# Mutating an antibody Fv against a DUF47 domain-containing protein

The target is a DUF47 domain-containing protein: MKLSLVPRERRFYDLFKQQGQLVSETLTELSKSLLEGRSRHPRLRDLEHRCDDVTHEIYELVNRTFVAPMESEDILLLASTVDDVVDLAEEVGDKMELYRVTEVTEPAKAFGECLAEAGIELARALEDLESFNELEARRLEIHRLENEGDRISREALGAMFEGNGLSAAHLIKWKDLYDLLEETMDTCEHVANVLETISIKNA

The starting Fv has a heavy chain (HC) and a light chain (LC), each numbered sequentially: VH: QVQLVQSGAEVKKPGASVKVSCKAFGYTFTFYDIHWVRQAPGQGLEWVGWIYPNNGNTNYAQKFQGRVTMTRDTSISTAYMELSRLRSDDTAVYYCARESEGPDAPGGFAYWGQGTMVTVSS VL: DIQMTQSPSSVSASVGDRVTIACRASQSVRYYFNWYQQRPGKAPQLLIYAASSLQSGVPSRFSGSGSGTDFTLTINSLQPEDFATYYCQQDYRLIATFGGGTKLEIK

Folding the sequences together gives this model.
Amino acid sequence: MKLSLVPRERRFYDLFKQQGQLVSETLTELSKSLLEGRSRHPRLRDLEHRCDDVTHEIYELVNRTFVAPMESEDILLLASTVDDVVDLAEEVGDKMELYRVTEVTEPAKAFGECLAEAGIELARALEDLESFNELEARRLEIHRLENEGDRISREALGAMFEGNGLSAAHLIKWKDLYDLLEETMDTCEHVANVLETISIKNA
Amino acid sequence: QVQLVQSGAEVKKPGASVKVSCKAFGYTFTFYDIHWVRQAPGQGLEWVGWIYPNNGNTNYAQKFQGRVTMTRDTSISTAYMELSRLRSDDTAVYYCARESEGPDAPGGFAYWGQGTMVTVSS
Amino acid sequence: DIQMTQSPSSVSASVGDRVTIACRASQSVRYYFNWYQQRPGKAPQLLIYAASSLQSGVPSRFSGSGSGTDFTLTINSLQPEDFATYYCQQDYRLIATFGGGTKLEIK
């Protein structure tokens, strides 16, 4: 087992904390967009750009840090996976605008709430990256939220076929949006799993 | 730094209307909900509603539906709350508040205006 | 509408005491739950958001716990500046409701 310090520079911890804050803010904004039945895409795009900037700063710090005993590969994977959550959430907002979504399904609203909650757990986990404080409990909660999301989308898909009066355009639109919401949650769970791997390597 | 500055105190007769303003500084006005909260003298906090300045969407507490109108002017970063058919029990301090940012859940209000006293007296 | 029942309505305590304030929602509000402090003559200030997250600049003696319907604010080792009124608030599904408040008075 390799025992190594999480990056010695306090800057890595600060940057990951910033990423976590941006993830939570982005998923909360997405949840509001779903609840309102309107895309909040301009703010989601701003958040995505800000997260991208933080992510690139992490990449640059790795390149110029010669005493980063935590594996650079792990730092880069964590940063890119966190960034992917924000990218996917922005893509949901983009698709809602593209498809001119005006009425959001109740399952999608509930899914958005699960995502916002997952975002908060990720932000707390990334804030405590130095200590891995309560990481297992947070990972279990994100897993629970992923399971809840899976149940929501499965029920929504089933209900769409029972309706039988829905247009093909409506079915395609909502299938695409549910798939994207599921991918966003799966990526939240992936961040948690990357954090677990890092904690085991550095225990 | 985020700051919300409200219009001055008002004295009104029952049956009149009042329009309170809330000017925002230090952030992108269109990105965050503005909430209105009132507090009668010696009483607790009561939520009135919110407006999303980007698109003008509003949501009002059931108690105020039909008497409150929230609007905004994005060119001057200002939100407004108008309460009509005033009654003596509408006497309160009216606050505007902005939702929090960062890792917060939806809704928490981190930034508050100074409050506007509205007195409705016969 | 979701109703918030806050208890107690008032508490007398001394500097250094530990105080617990409870709030119950009439139905689950998940994590959409906040705590505010209001000093006399001042606007409320956010203490706790998302049930248990501490707002920036709030001392660590404040903590929040709970989820769903039952929530608790705890103040460890009260300081003179903590004597104020405290409000719970839910904001589930874009609708907000405040609790009735708890006035914390010096004994």

All structures and binding changes here are computational predictions, unconfirmed by measurement.

## Round 1

Predicted binding with HC Gly102Arg and LC Arg93Asn worsens sharply. In the starting design, the HC Gly102 backbone hydrogen-bonds to target Glu25, while LC Arg93 rests against target Leu35 and forms salt bridges with Glu106 and Glu113. Neutral asparagine cannot replace that charge pairing, but the variant cannot be placed reliably, so the cause is uncertain. The starting design remains the current lead.

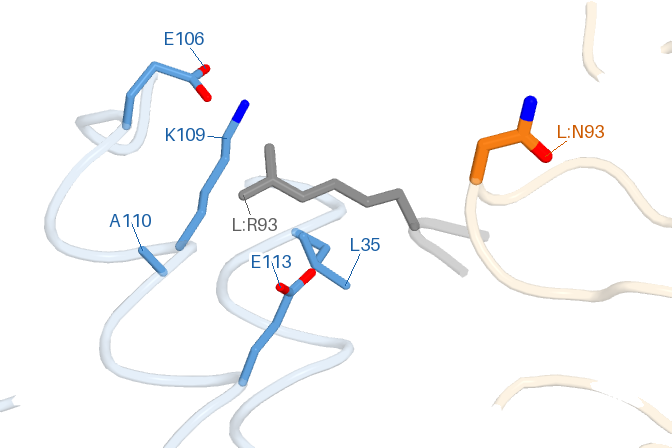
LC Arg93Asn near target Leu35, Glu106 and Glu113, with the old side chain gray, the new one orange and target residues blue. Here and below, any dashes link polar atoms that lie close in one sampled model; the description keeps to bonds found in a majority of the models.

## Round 2

For HC Phe31Thr and LC Ser52Gly, predicted affinity falls far below the current lead's. HC Phe31 lies against target Pro42, Arg43 and Asp46, and LC Ser52 hydrogen-bonds to target Arg124. The mutations remove the ring and the serine hydroxyl, though no dependable structure shows the consequences.

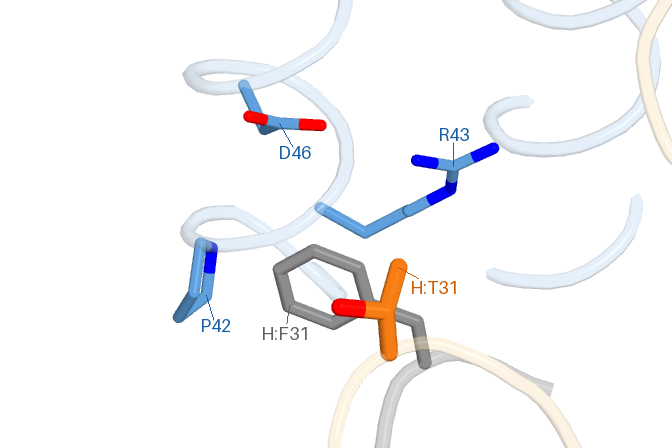
HC Phe31Thr beside target Pro42, Arg43 and Asp46.

## Round 3

Once HC Asp33Gly and HC Asp104Glu are introduced, the Fv is predicted to bind much more loosely. HC Asp33 forms salt bridges with target Lys32 and Arg40, whereas HC Asp104 has no stable partner. Losing the paired charge is the likelier cause, although the variant's placement is unresolved.

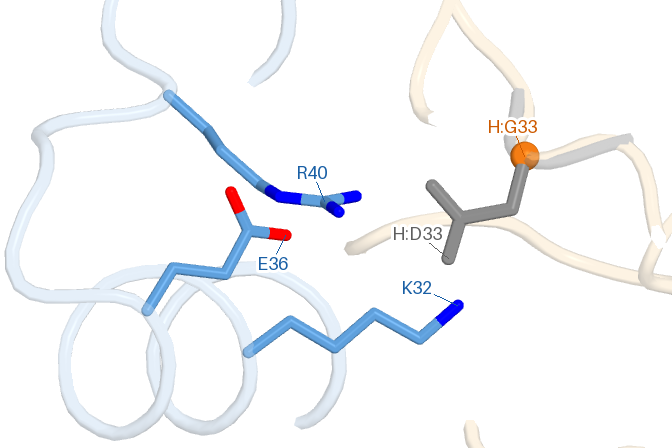
HC Asp33Gly near target Lys32, Glu36 and Arg40, with the variant overlaid on the earlier pose.

## Round 4

Modelled binding with LC Arg30Ile and LC Tyr92Trp worsens greatly. Isoleucine still touches target Glu117 but gives up arginine's salt bridges to Glu117 and Glu148. Tryptophan only grazes target Glu113, which tyrosine held by a hydrogen bond. HC Asp33 also loses its bridge to target Lys32, suggesting a disturbance across both chains.

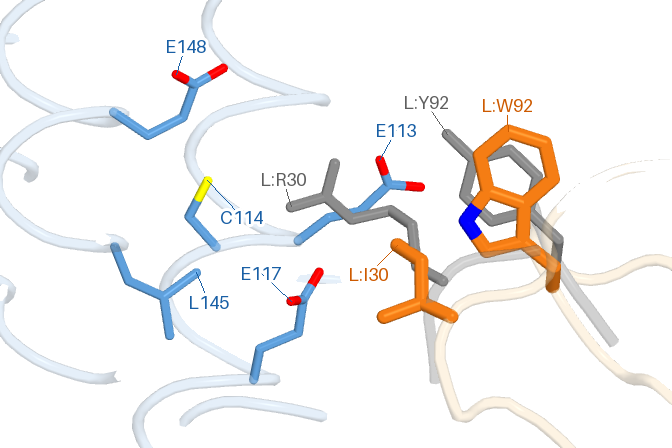
LC Arg30Ile and LC Tyr92Trp with target Glu113, Glu117 and Glu148.

## Round 5

For HC Phe31Tyr, HC Tyr52Lys, LC Ala50Leu and LC Arg93Lys, computed affinity drops steeply. No trustworthy pose emerges. HC Tyr52 originally leans on target Arg40, where lysine could be repelled, and LC Ala50 sits against target Ile120, where leucine could be crowded. The milder-looking swaps may contribute too.

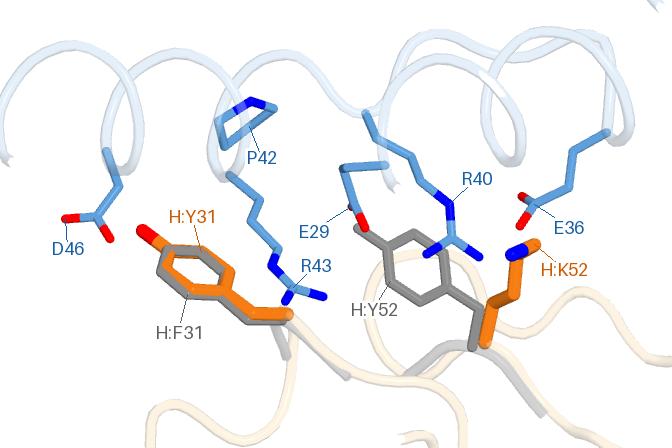
HC Phe31Tyr and HC Tyr52Lys near target Arg40, Pro42 and Arg43, with the variant overlaid on the earlier pose.

## Round 6

Once HC Asp104Val and LC Val29Asn are in place, the Fv is predicted to bind more tightly. HC Val104 packs against Ile120 on a target helix, where aspartate had no lasting contact. Pairing nonpolar side chains plausibly helps by shielding them from water.

LC position 29 has no steady contact before or after, yet nearby LC Tyr31 now reaches target Glu121 and LC Arg30 pairs with target Glu141. Either mutation could matter, and both enter the current lead.

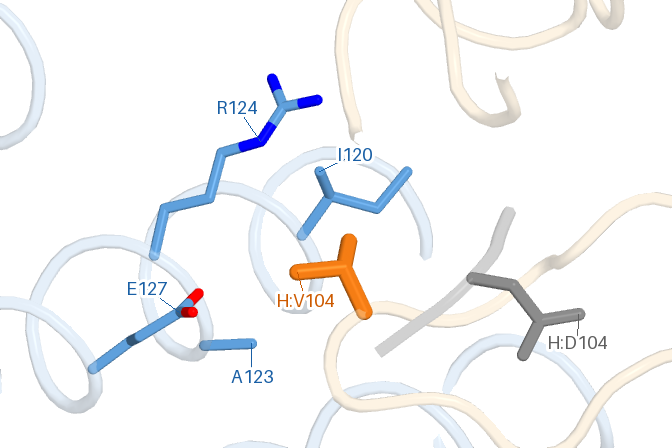
HC Asp104Val near target Ile120, Ala123 and Arg124, with the earlier binder overlaid on the variant's pose.

## Round 7

Predicted binding with HC Phe31Val, HC Asn57Asp, LC Tyr31Ala and LC Tyr32Asn worsens markedly. In the current lead, LC Tyr31 covers target Glu117, Ile120 and Glu121, and HC Asn57 hydrogen-bonds to target Glu36. Stripping aromatic rings and placing an acid beside that glutamate could both hurt, but there is no reliable pose to check.

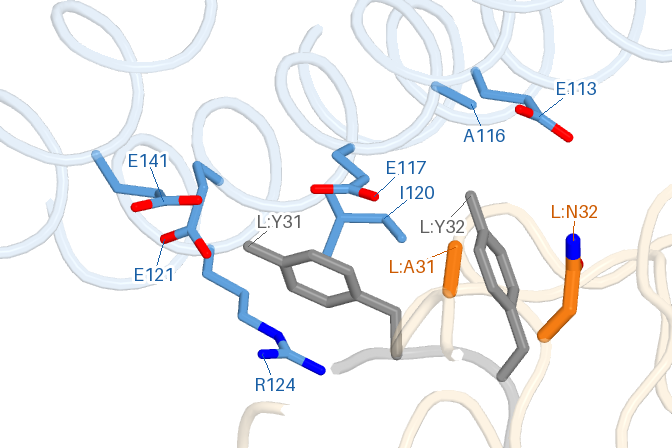
LC Tyr31Ala and LC Tyr32Asn with target Glu117, Ile120 and Glu121.

## Round 8

For HC Asn55Asp, HC Gly102Arg, LC Tyr32Arg and LC Arg93Asn, predicted affinity is greatly diminished. New salt bridges join HC Asp55 to target Arg38 and LC Arg32 to target Glu113, while HC Arg102 finds no partner. However, LC Asn93 lacks arginine's bridges to target Glu106 and Glu113, and LC Tyr31 and Leu94 lose some packing. The new charge pairs apparently fail to compensate.

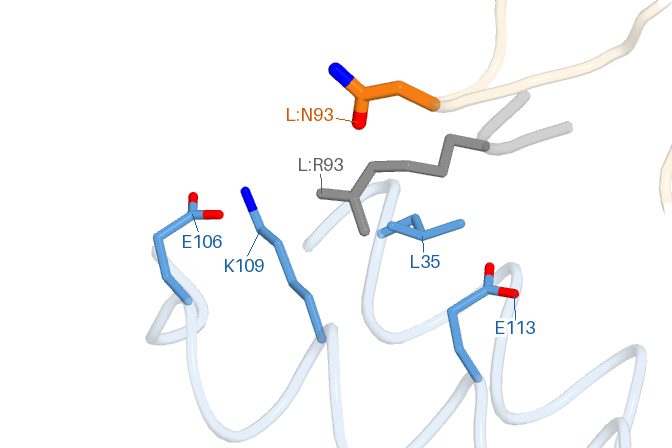
LC Arg93Asn beside target Leu35, Glu106 and Glu113.

## Round 9

With HC Phe31Glu, HC Trp50Asp, HC Glu99Gln and LC Arg93Asn, the Fv is expected to bind more loosely. HC Glu31 gains a salt bridge to target Arg43 but sits near the like charge of target Asp46. HC Asp50 loses tryptophan's contact with target Glu36. The neutral amides surrender bridges to target Lys32 (HC Gln99) and to Glu106 and Glu113 (LC Asn93).

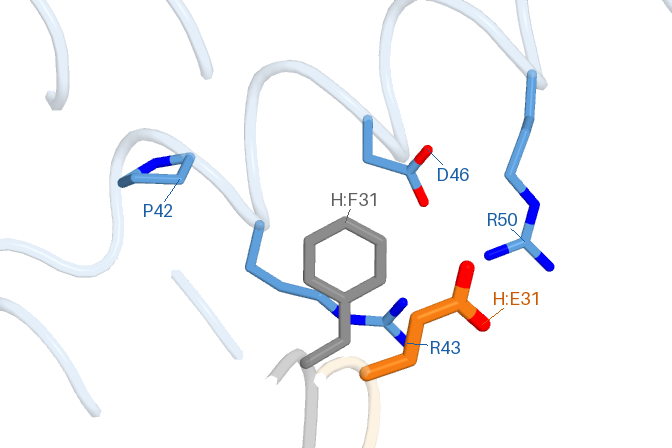
HC Phe31Glu among target Pro42, Arg43, Asp46 and Arg50.

## Round 10

Computed binding with HC Asn54Glu and HC Pro103Leu improves. Leucine settles against target Gln21, which proline only brushed, and HC Ala105 gains contact with target Thr28. HC position 54 just skims target Pro42 either way. A closer fit of the CDR-H3 loop may explain the gain, though neither mutation is tested alone. Both join the current lead.

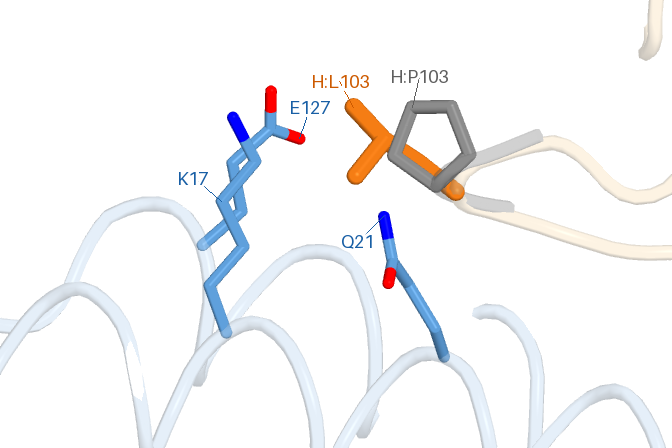
HC Pro103Leu near target Lys17, Gln21 and Glu127.

## Round 11

For HC Thr30Ile, HC Tyr32His, HC Leu103Pro and LC Arg30Ile, predicted affinity improves over the current lead. The restored HC Pro103 now lies against target Ile120 and Ala123, a nonpolar patch suited to its ring. HC position 30 stays out of contact, HC His32 loses tyrosine's hydrogen bond to target Arg43, and LC Ile30 sheds both a bridge to target Glu141 and a possible repulsion from target Arg144.

Meanwhile, LC Asn29 and Tyr31 gain hydrogen bonds to target Glu117 and Glu141, respectively. The benefit may come from this overall resettling, and all four mutations carry forward.

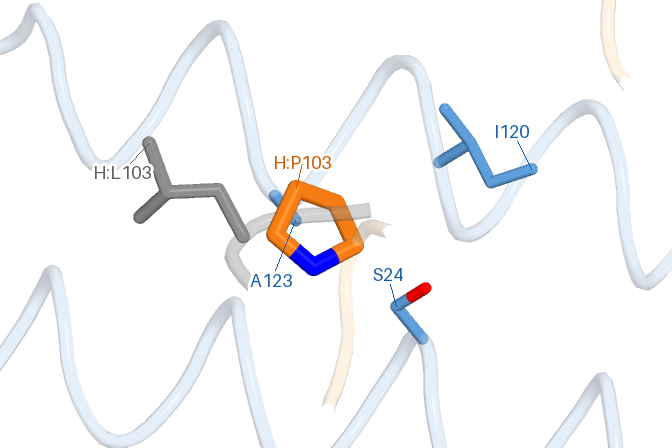
HC Leu103Pro near target Ser24, Ile120 and Ala123, with the earlier binder overlaid on the variant's pose.

## Round 12

Once LC Tyr32Arg and LC Arg93Asn are introduced, the Fv is predicted to bind more loosely. LC Asn93 again forfeits the bridges to target Glu106 and Glu113, and LC Arg32, like the tyrosine before it, makes only glancing contacts. Moving the positive charge leaves that acidic patch without its partner, a plausible cost.

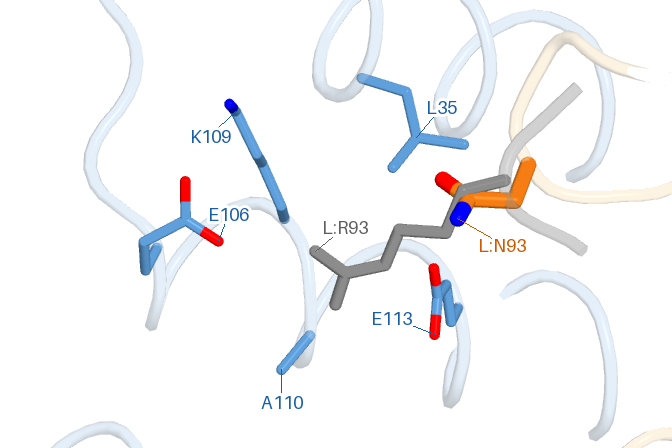
LC Arg93Asn with target Leu35, Glu106 and Glu113.

## Round 13

Modelled binding with HC Asn57Trp, HC Gly102His, LC Tyr31Arg and LC Leu94Glu worsens severely. LC Leu94 nestled against target Lys32, Leu35 and Glu36, whereas glutamate loses that packing and faces Glu36's negative charge. LC Arg31 bridges to target Glu121 and Glu141 but abandons Ile120. HC Trp57 trades a hydrogen bond to target Glu36 for packing, and HC His102 loses the backbone bond to target Glu25.

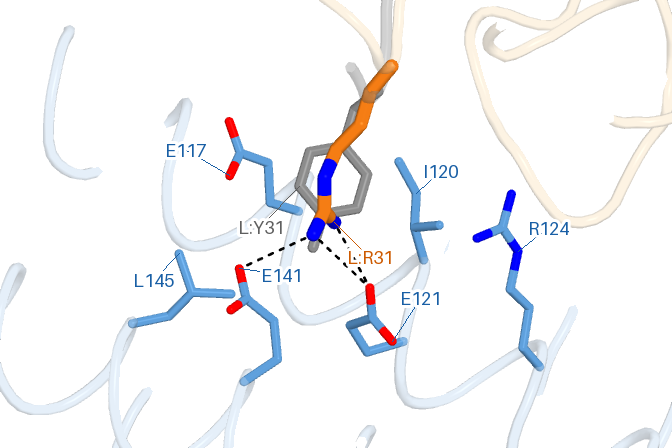
LC Tyr31Arg near target Glu117, Ile120, Glu121 and Glu141.

## Round 14

For HC Phe31Asn and LC Tyr32Arg, computed affinity is diminished versus the current lead. The smaller asparagine keeps contact with target Arg43 but no longer spans Pro42 and Asp46, while LC Arg32 merely brushes the target. As in round 12, HC Gly102 and LC Asn29 lose their hydrogen bonds, hinting that the shared LC Tyr32Arg shifts the fit.

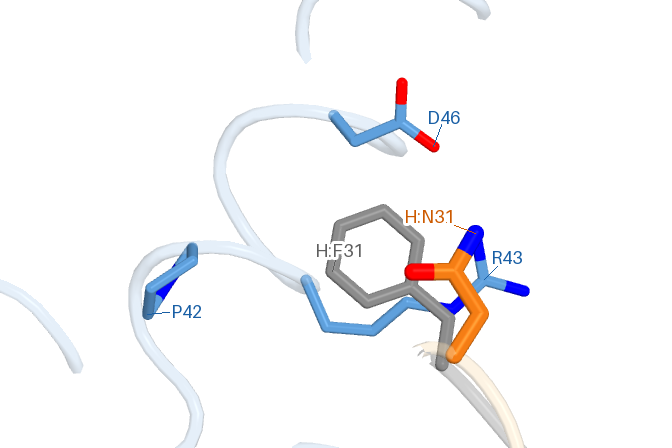
HC Phe31Asn beside target Pro42, Arg43 and Asp46.

## Round 15

With HC Asn55Tyr, HC Glu99Ala, LC Phe33Leu and LC Arg93Asn, the Fv is expected to bind far more loosely. HC Tyr55 stays against target Arg38 and hydrogen-bonds to the target Ser39 backbone, and LC position 33 remains out of contact. The likelier costs are the lost salt bridges from HC Glu99 to target Lys32 and from LC Arg93 to target Glu106 and Glu113.

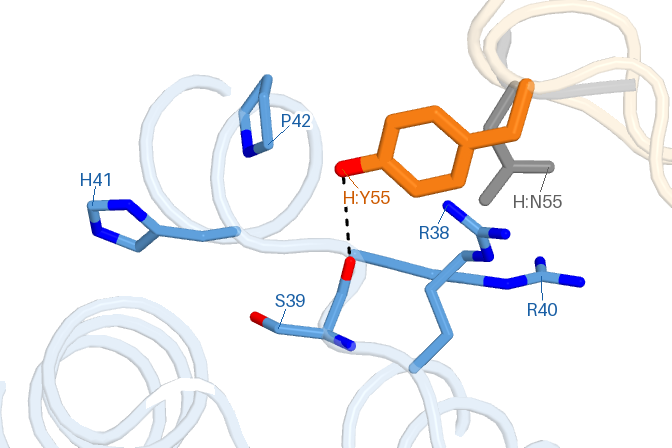
HC Asn55Tyr near target Arg38, Ser39 and Arg40.

## What this target wants

The best design comes from round 11 and is predicted to bind far better than the start. It carries HC Thr30Ile, Tyr32His, Asn54Glu and Asp104Val, plus LC Val29Asn and Arg30Ile.

Its sequence is: VH: QVQLVQSGAEVKKPGASVKVSCKAFGYTFIFHDIHWVRQAPGQGLEWVGWIYPENGNTNYAQKFQGRVTMTRDTSISTAYMELSRLRSDDTAVYYCARESEGPVAPGGFAYWGQGTMVTVSS VL: DIQMTQSPSSVSASVGDRVTIACRASQSNIYYFNWYQQRPGKAPQLLIYAASSLQSGVPSRFSGSGSGTDFTLTINSLQPEDFATYYCQQDYRLIATFGGGTKLEIK

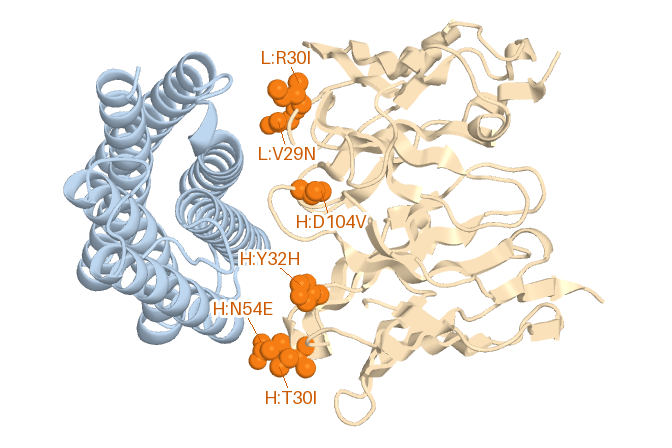
The whole final complex, with the target pale blue, the binder pale orange and side chains that differ from the start as orange spheres.

Every round combines mutations, so preferences at single positions are inferences. The predictions favor matched charges: HC Asp33 facing target Lys32 and Arg40, HC Glu99 facing target Lys32, and LC Arg93 reaching target Glu106 and Glu113. They also favor aromatic rings, with HC Phe31 across target Pro42, Arg43 and Asp46, and LC Tyr31 across target Glu117, Ile120 and Glu121.

Nonpolar side chains appear to suit LC position 94, by target Leu35, and HC positions 103 and 104, near target Ile120. Hydrogen bonds from HC Asn57, LC Asn29 and the HC Gly102 backbone add to the modelled fit.

The predictions discourage neutralizing those matched charges, shrinking those rings, or placing acids at HC 57 or LC 94 beside target Glu36. Bulky residues at HC 102 and arginine at LC 32 also fare poorly, and a new salt bridge seems a poor trade when established packing is lost with it.